The target is BrxF, a P-loop-containing protein of the BREX-3 system from a Bacillota bacterium: MALDTIKQQISEASLREEKLVILVGPPGSGKSRILRQLSKKNNYLNLSEELSRRLLSIPREKRPEQVFYLLQEIVESQQESVLLFDNIEILFLPELDLEPLKVLSKLSREKTIVAAWVGSFDGSQLIWSEPGRPDYKVFSTDKDYLITPILD

The starting binder is a 66-residue miniprotein: DEVIERLDISPEEAEYVELLFELAGDAPESRHTLDQILRSLFLDPDSPDEDDTFFWEDGELYMRRR

Computed backbone of the complex, before any changes:
Amino acid sequence: MALDTIKQQISEASLREEKLVILVGPPGSGKSRILRQLSKKNNYLNLSEELSRRLLSIPREKRPEQVFYLLQEIVESQQESVLLFDNIEILFLPELDLEPLKVLSKLSREKTIVAAWVGSFDGSQLIWSEPGRPDYKVFSTDKDYLITPILD
Amino acid sequence: DEVIERLDISPEEAEYVELLFELAGDAPESRHTLDQILRSLFLDPDSPDEDDTFFWEDGELYMRRR
Repeated sequence: MALDTIKQQISEASLREEKLVILVGPPGSGKSRILRQLSKKNNYLNLSEELSRRLLSIPREKRPEQVFYLLQEIVESQQESVLLFDNIEILFLPELDLEPLKVLSKLSREKTIVAAWVGSFDGSQLIWSEPGRPDYKVFSTDKDYLITPILD
Repeated sequence: DEVIERLDISPEEAEYVELLFELAGDAPESRHTLDQILRSLFLDPDSPDEDDTFFWEDGELYMRRR
């Protein structure tokens, strides 16, 4: 069920300017399993690992101004036209000064991106984490995003 | 009630783990995010308790399990 839905959304996303699909669910809900089932060759990435490796070569004071360029390099380095980003938590670290949903949208202009989102979607708001947690955030979906919830 | 375990990580892993601790700093929101990142890197998401936390001391990565 969820796998077929995601494949349909990937096809829909590929027709858009911003080709973003958000796979949303709480921790342990099967997001990583679904992304691995979708993966071909080397298009599945732990984004936190990939970005942290590349940040090593950037002086600390330059990291906020270079981080988006590094993300673009990650996208451009992939052979497949669809990228599967697991573990996007690094985008939320304040020192990098990013807006995670906007960043993902901008990156998806070049290639289709399926991003694992740790949280929930209530039909109008995309939620990161959950209420009461220190990292809880709410994102407005006034833009028409392609969102697939994994329900427990 | 608390168990502390040192994790064996490679020198390459140690470099970007130290960077992740730098990026996170001390804010509670960032520390929670850091724990989730480190869980994704070094633990099976289906096995360990979500309450596990990590700390960096003297160039070594430690996990605190409750």

The binder's first helix lies along target residues E49, S52, R53, L55, L56 and R63. Its second helix crosses the target's E89, I90 and L93 and reaches P134 and D135, while a following loop approaches the target's P27 and R133. All structures and binding outcomes here are computed predictions, not laboratory measurements.

## Variant 1: L23M

Binder L23, in the first helix, rests against target L93 and E95. Following L23M, the complex shows improved predicted binding. The methionine touches target L55, L93 and L96, so its longer, flexible side chain probably fills this leucine-lined patch more fully. The swap is carried forward.

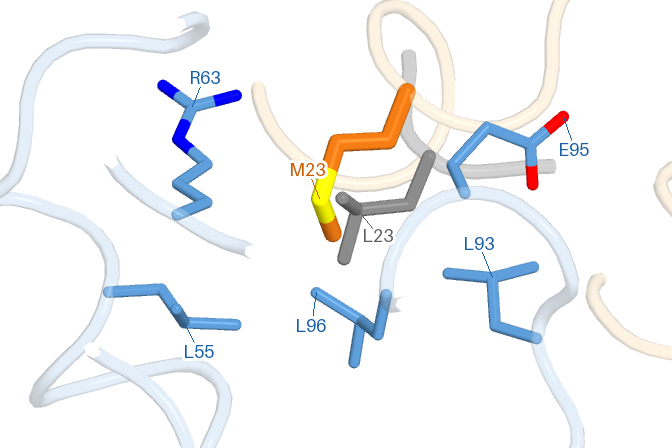
L23M near target L55, R63, L93, E95 and L96, with the old side chain gray, the new one orange and target residues blue. Here and below, any dashes link polar atoms that lie close in one sampled model; the description keeps to bonds found in a majority of the models.

## Variant 2: L19K+A24Y+Q36R

In the binder's first helix, L19 contacts target L55, L56 and R63, and A24 grazes target L93 and E95. Binder Q36, in the second helix, meets target E89. These swaps are predicted to leave a far weaker binder than the best design so far, and are dropped.

Binder R36 gains a salt bridge to target D135 and binder Y24 leans on target L93, but the lysine keeps only target L56. A positive charge among leucines and beside an arginine is a plausible cause, though the swaps are not separated.

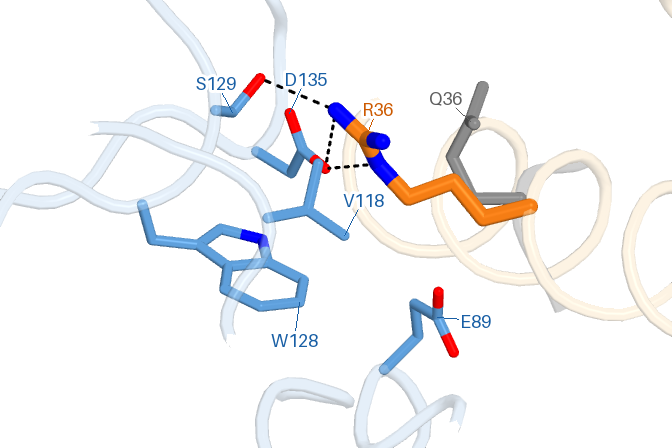
Q36R near target E89, V118, W128, S129 and D135.

## Variant 3: E15L+L41Y

Binder E15, in the first helix, touches target L56, and binder L41, in the second, touches target E49. Relative to the best design so far, predicted binding deteriorates, and neither swap is kept. Both new side chains keep the same partners, and binder L20 loses touch with target S52. These small shifts do not clearly explain the decline.

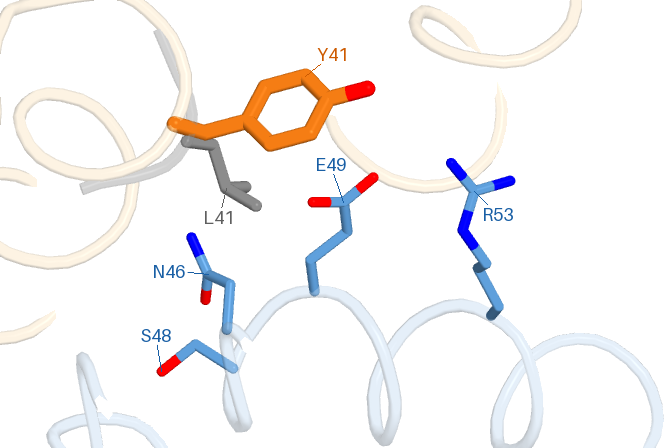
L41Y near target N46, S48, E49 and R53.

## Variant 4: P48L

Binder P48 sits in the loop, just brushing target P27 and G28. With leucine there, the binder is predicted to be about equally potent. The leucine settles against target G28, but a glycine offers little surface to bury. Proline stays.

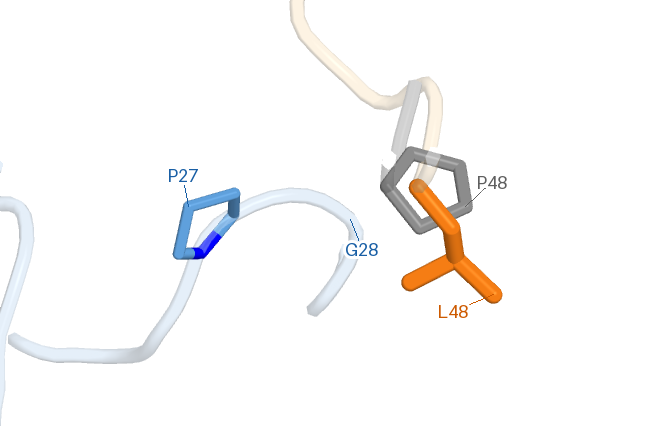
P48L near target P27 and G28.

## Variant 5: L19M+H32R+L41I

Binder L19 lies against target L55, L56 and R63, and binder L41 against target E49. Binder H32, in the second helix, contacts target P134 and hydrogen-bonds to target D135. Following these swaps, modelled binding improves, and all three are carried forward.

The methionine adds target S52 to its neighbors, and the isoleucine stays on target E49. The arginine forms a salt bridge with target D135, which may outweigh its closeness to the positive target R133. No single swap can be credited from this variant.

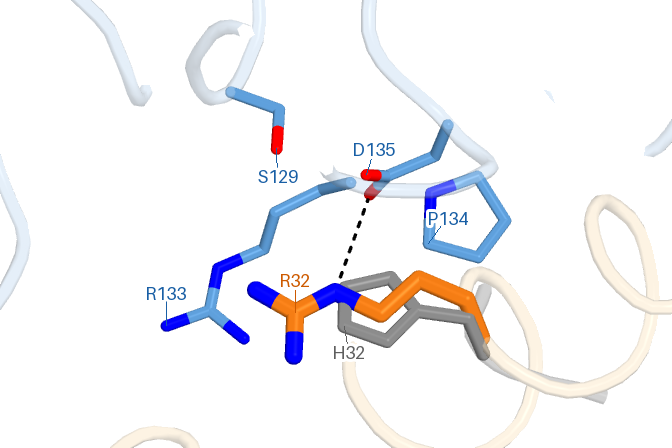
H32R near target S129, R133, P134 and D135.

## Variant 6: P28R+S40L+E50A

In the binder's second helix, P28 touches target P134, while S40 contacts target N87 and hydrogen-bonds through its backbone to target N46. Binder E50, in the loop, forms a salt bridge with target R133. Swapping in this trio is expected to weaken binding greatly, so it is discarded.

The binder docks differently. Its R28 and A50 have no lasting partners, and its L40 occupies the patch around target L55, L56 and R63. Leucine may be too bulky for the original site, although the lost proline and salt bridge could also contribute.

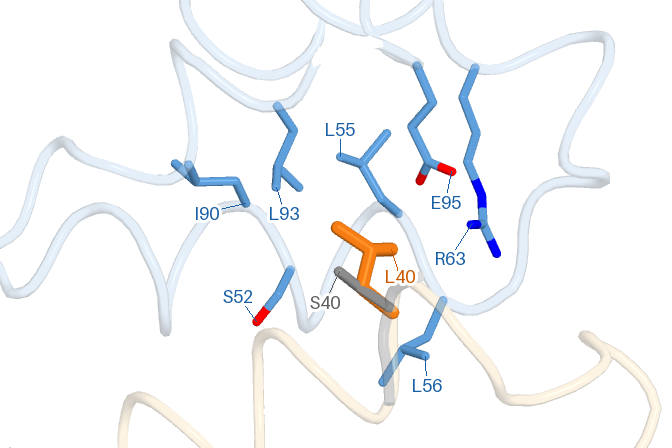
S40L near target S52, L55, L56, R63 and I90, with the old binder laid onto the new pose.

## Variant 7: S40G+L43I

Binder S40 lies by target N46 and N87, while binder L43, in the same helix, makes no persistent target contact. Relative to the best design so far, predicted binding improves, and both swaps are kept.

The glycine retains the backbone hydrogen bond to target N46, and the isoleucine remains off the interface. Nearby, binder I37 gains a backbone hydrogen bond to target N87, binder I41 reaches target S48, and binder P45 meets target D86. Removing a side chain may let the helix sit closer, though an indirect effect of L43I cannot be excluded.

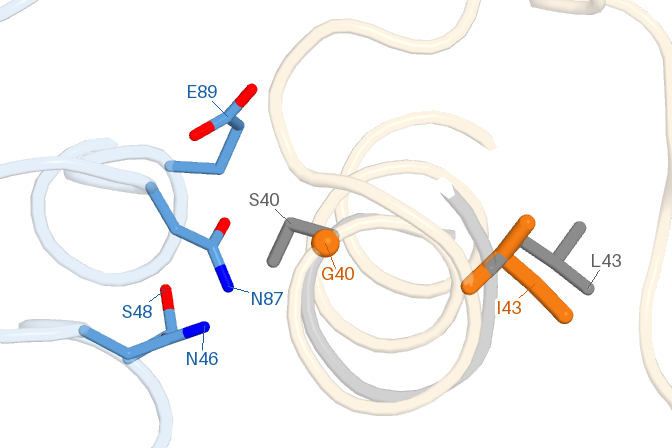
S40G+L43I near target N46, S48, N87 and E89.

## Variant 8: E15I+P48L

Binder E15 touches target L56, and binder P48 now rests on target G28. The pair leaves predicted potency about the same and is not adopted. Each new residue keeps its predecessor's partner, suggesting that extra hydrophobic bulk buys little at either position.

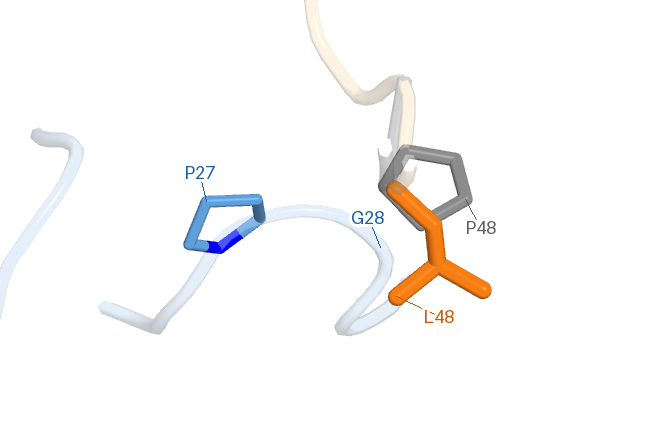
P48L near target P27 and G28.

## Variant 9: L20R+E29M+Q36N

Binder L20, in the first helix, lightly touches target S52, I90 and L93. Binder E29, in the second, contacts target P94 and P134 and pairs with target K137, while binder Q36 meets target E89. Following these swaps, predicted binding is severely impaired, and they are dropped.

The binder cannot be placed reliably, so no new contacts can be read. Putting a charge near target I90 and L93, or losing the salt bridge to target K137, could be responsible.

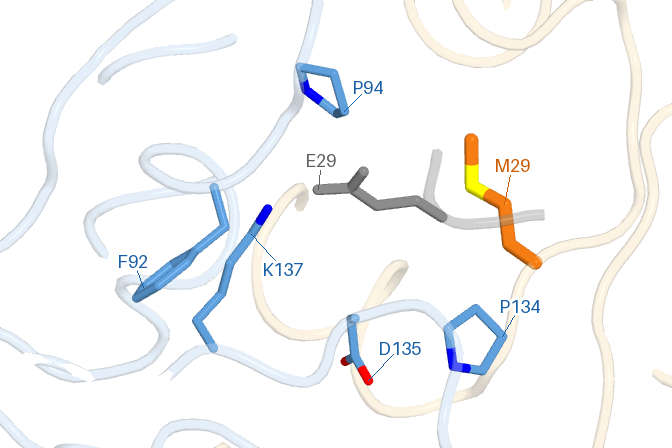
E29M near target F92, P94, P134, D135 and K137, with the variant laid onto the earlier design's pose.

## Variant 10: L20I

Binder L20 again starts in loose contact with target S52, I90 and L93. Swapping in isoleucine is expected to leave an about equally good binder. It only skims target S52, so snug packing here seems unnecessary. Leucine is retained.

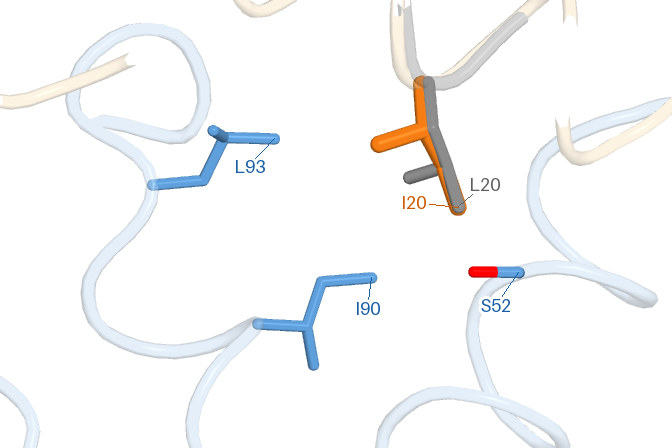
L20I near target S52, I90 and L93.

## Variant 11: S10T+S30A+Q36R

Binder S10 lies in a loop off the interface. In the binder's second helix, S30 touches target P94 and Q36 touches target E89. Predicted binding is essentially unchanged, and none of the swaps is kept.

The threonine finds no partner, and the alanine stays on target P94. The arginine reaches target V118 and pairs with target D135, but binder D51 loses its salt bridge to target R133, perhaps cancelling the gain. Since Q36R is tolerated here, L19K or A24Y more likely caused the decline in variant 2.

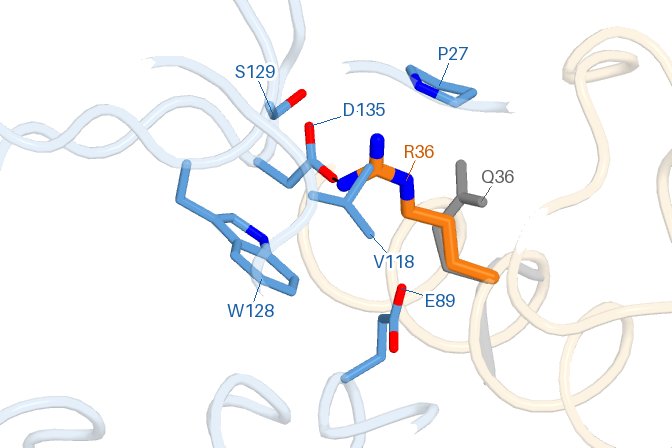
Q36R near target E89, V118, W128, S129 and D135.

## Variant 12: E22Q+S47A+E50S

Binder E22, in the first helix, hydrogen-bonds through its backbone to target R60. In the binder's loop, S47 grazes target P27 and G28, and E50 pairs with target R133 near the like-charged target E130. The variant is modelled as about equally potent and is set aside.

The glutamine preserves the backbone bond, and the alanine forms a backbone hydrogen bond with target G28. The serine gives up the salt bridge, but binder D49 takes it over, which may explain the tolerance.

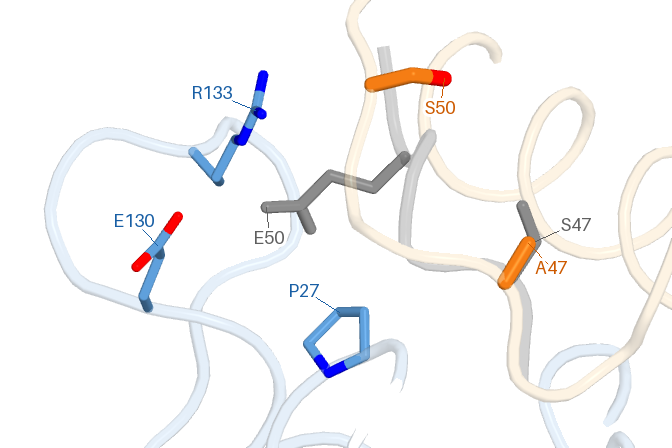
E50S and S47A near target P27, E130 and R133.

## Variant 13: M19L

Binder M19 contacts target S52, L55, L56 and R63. Following the return to leucine, the complex shows similar predicted binding, and methionine stays. Leucine covers the same patch except target S52, so either hydrophobic residue seems to serve. The gain in variant 5 therefore probably owes more to H32R, L41I or both.

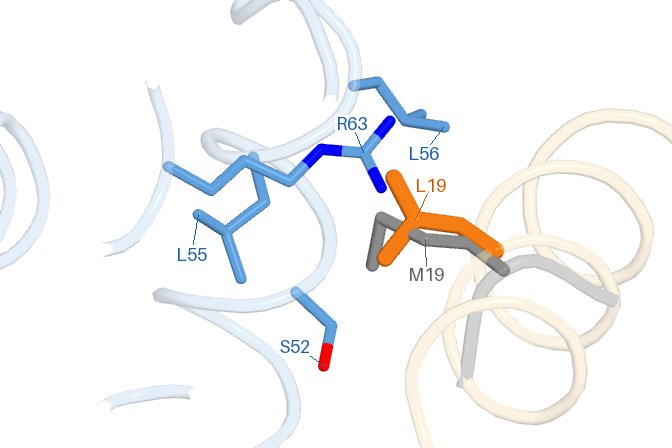
M19L near target S52, L55, L56 and R63.

## Variant 14: L20M+E50D

Binder L20 sits loosely by target S52, I90 and L93, and binder E50 pairs with target R133. These swaps are predicted to leave binding about as strong, and are not carried forward. The aspartate preserves the salt bridge. The methionine rests on target I90, but binder M23 loses target L93 and E95, so the contacts appear to be redistributed without net gain.

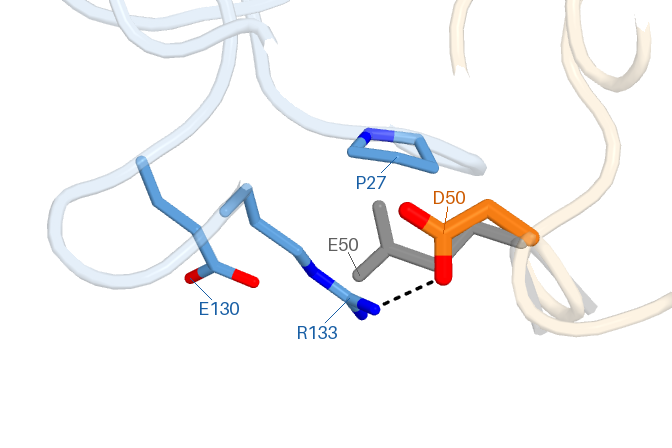
E50D near target P27, E130 and R133.

## Variant 15: S30A

Binder S30 lies against target P94. With alanine in its place, computed binding holds steady. The contact survives, suggesting that the hydroxyl contributes little. Serine remains.

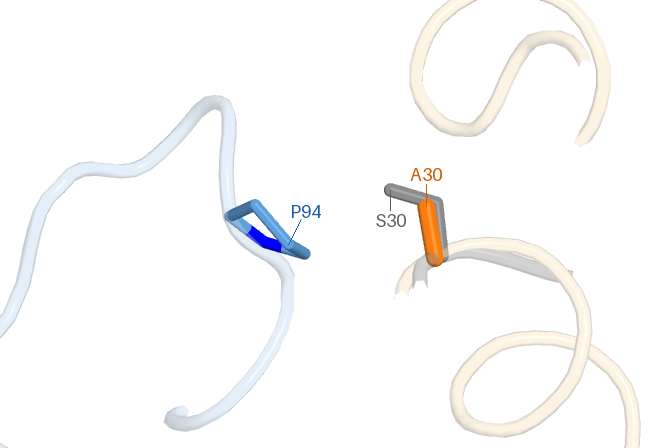
S30A beside target P94.

## Variant 16: P28A+S30G

Binder P28 touches target P134, and binder S30 touches target P94. The pair leaves predicted potency about level and is not kept. The alanine still meets target P134, while the glycine only brushes target L93 and P94. Neither original side chain appears essential.

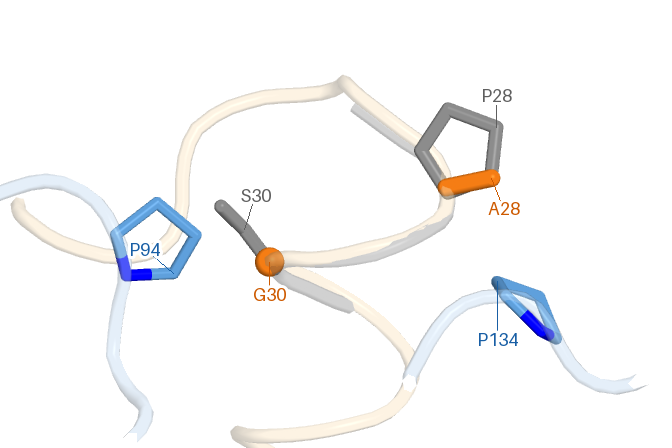
S30G and P28A near target P94 and P134.

## The resulting design

The best design overall is variant 7, which carries L19M+L23M+H32R+S40G+L41I+L43I. It is predicted to bind far better than the starting design, with a confidently modelled interface.

Its sequence is: DEVIERLDISPEEAEYVEMLFEMAGDAPESRRTLDQILRGIFIDPDSPDEDDTFFWEDGELYMRRR

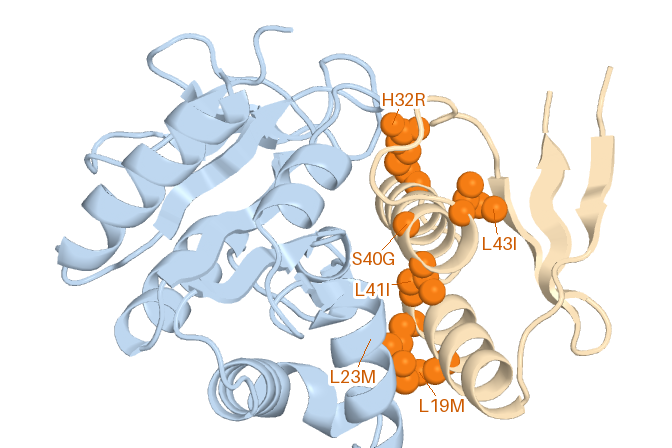
The whole final complex, with the target pale blue, the binder pale orange and side chains that differ from the start as orange spheres.

## What the target wants

The predictions favor hydrophobic side chains over target L55, L56, L93 and L96: leucine or methionine at binder position 19, and methionine at 23, the only gain traced to a single swap. Binder position 20 accepts leucine, isoleucine or methionine. In the second helix, the favored design has arginine at 32 facing target D135, glycine at 40 by target N46, and isoleucine at 41 against target S48 and E49, although each arrived with other swaps.

Binder Y16 lies on target S52, R53 and L56, and binder I37 on target E89, I90 and L93. Binder D46 hydrogen-bonds to the target backbone from G28 to S32 and pairs with target K31. None of these three was varied. Acidic binder residues also meet other target charges: E12 pairs with target R53, E29 with target K137, and the loop around position 50 with target R133. Binder positions 30 and 48 tolerate the swaps tried, without predicted benefit.

The predictions argue against positive charge at binder positions 19 and 20, bulk at 24, 40 and 41, and loss of the acid at 29. Each of these cautions is an inference from a variant with several swaps.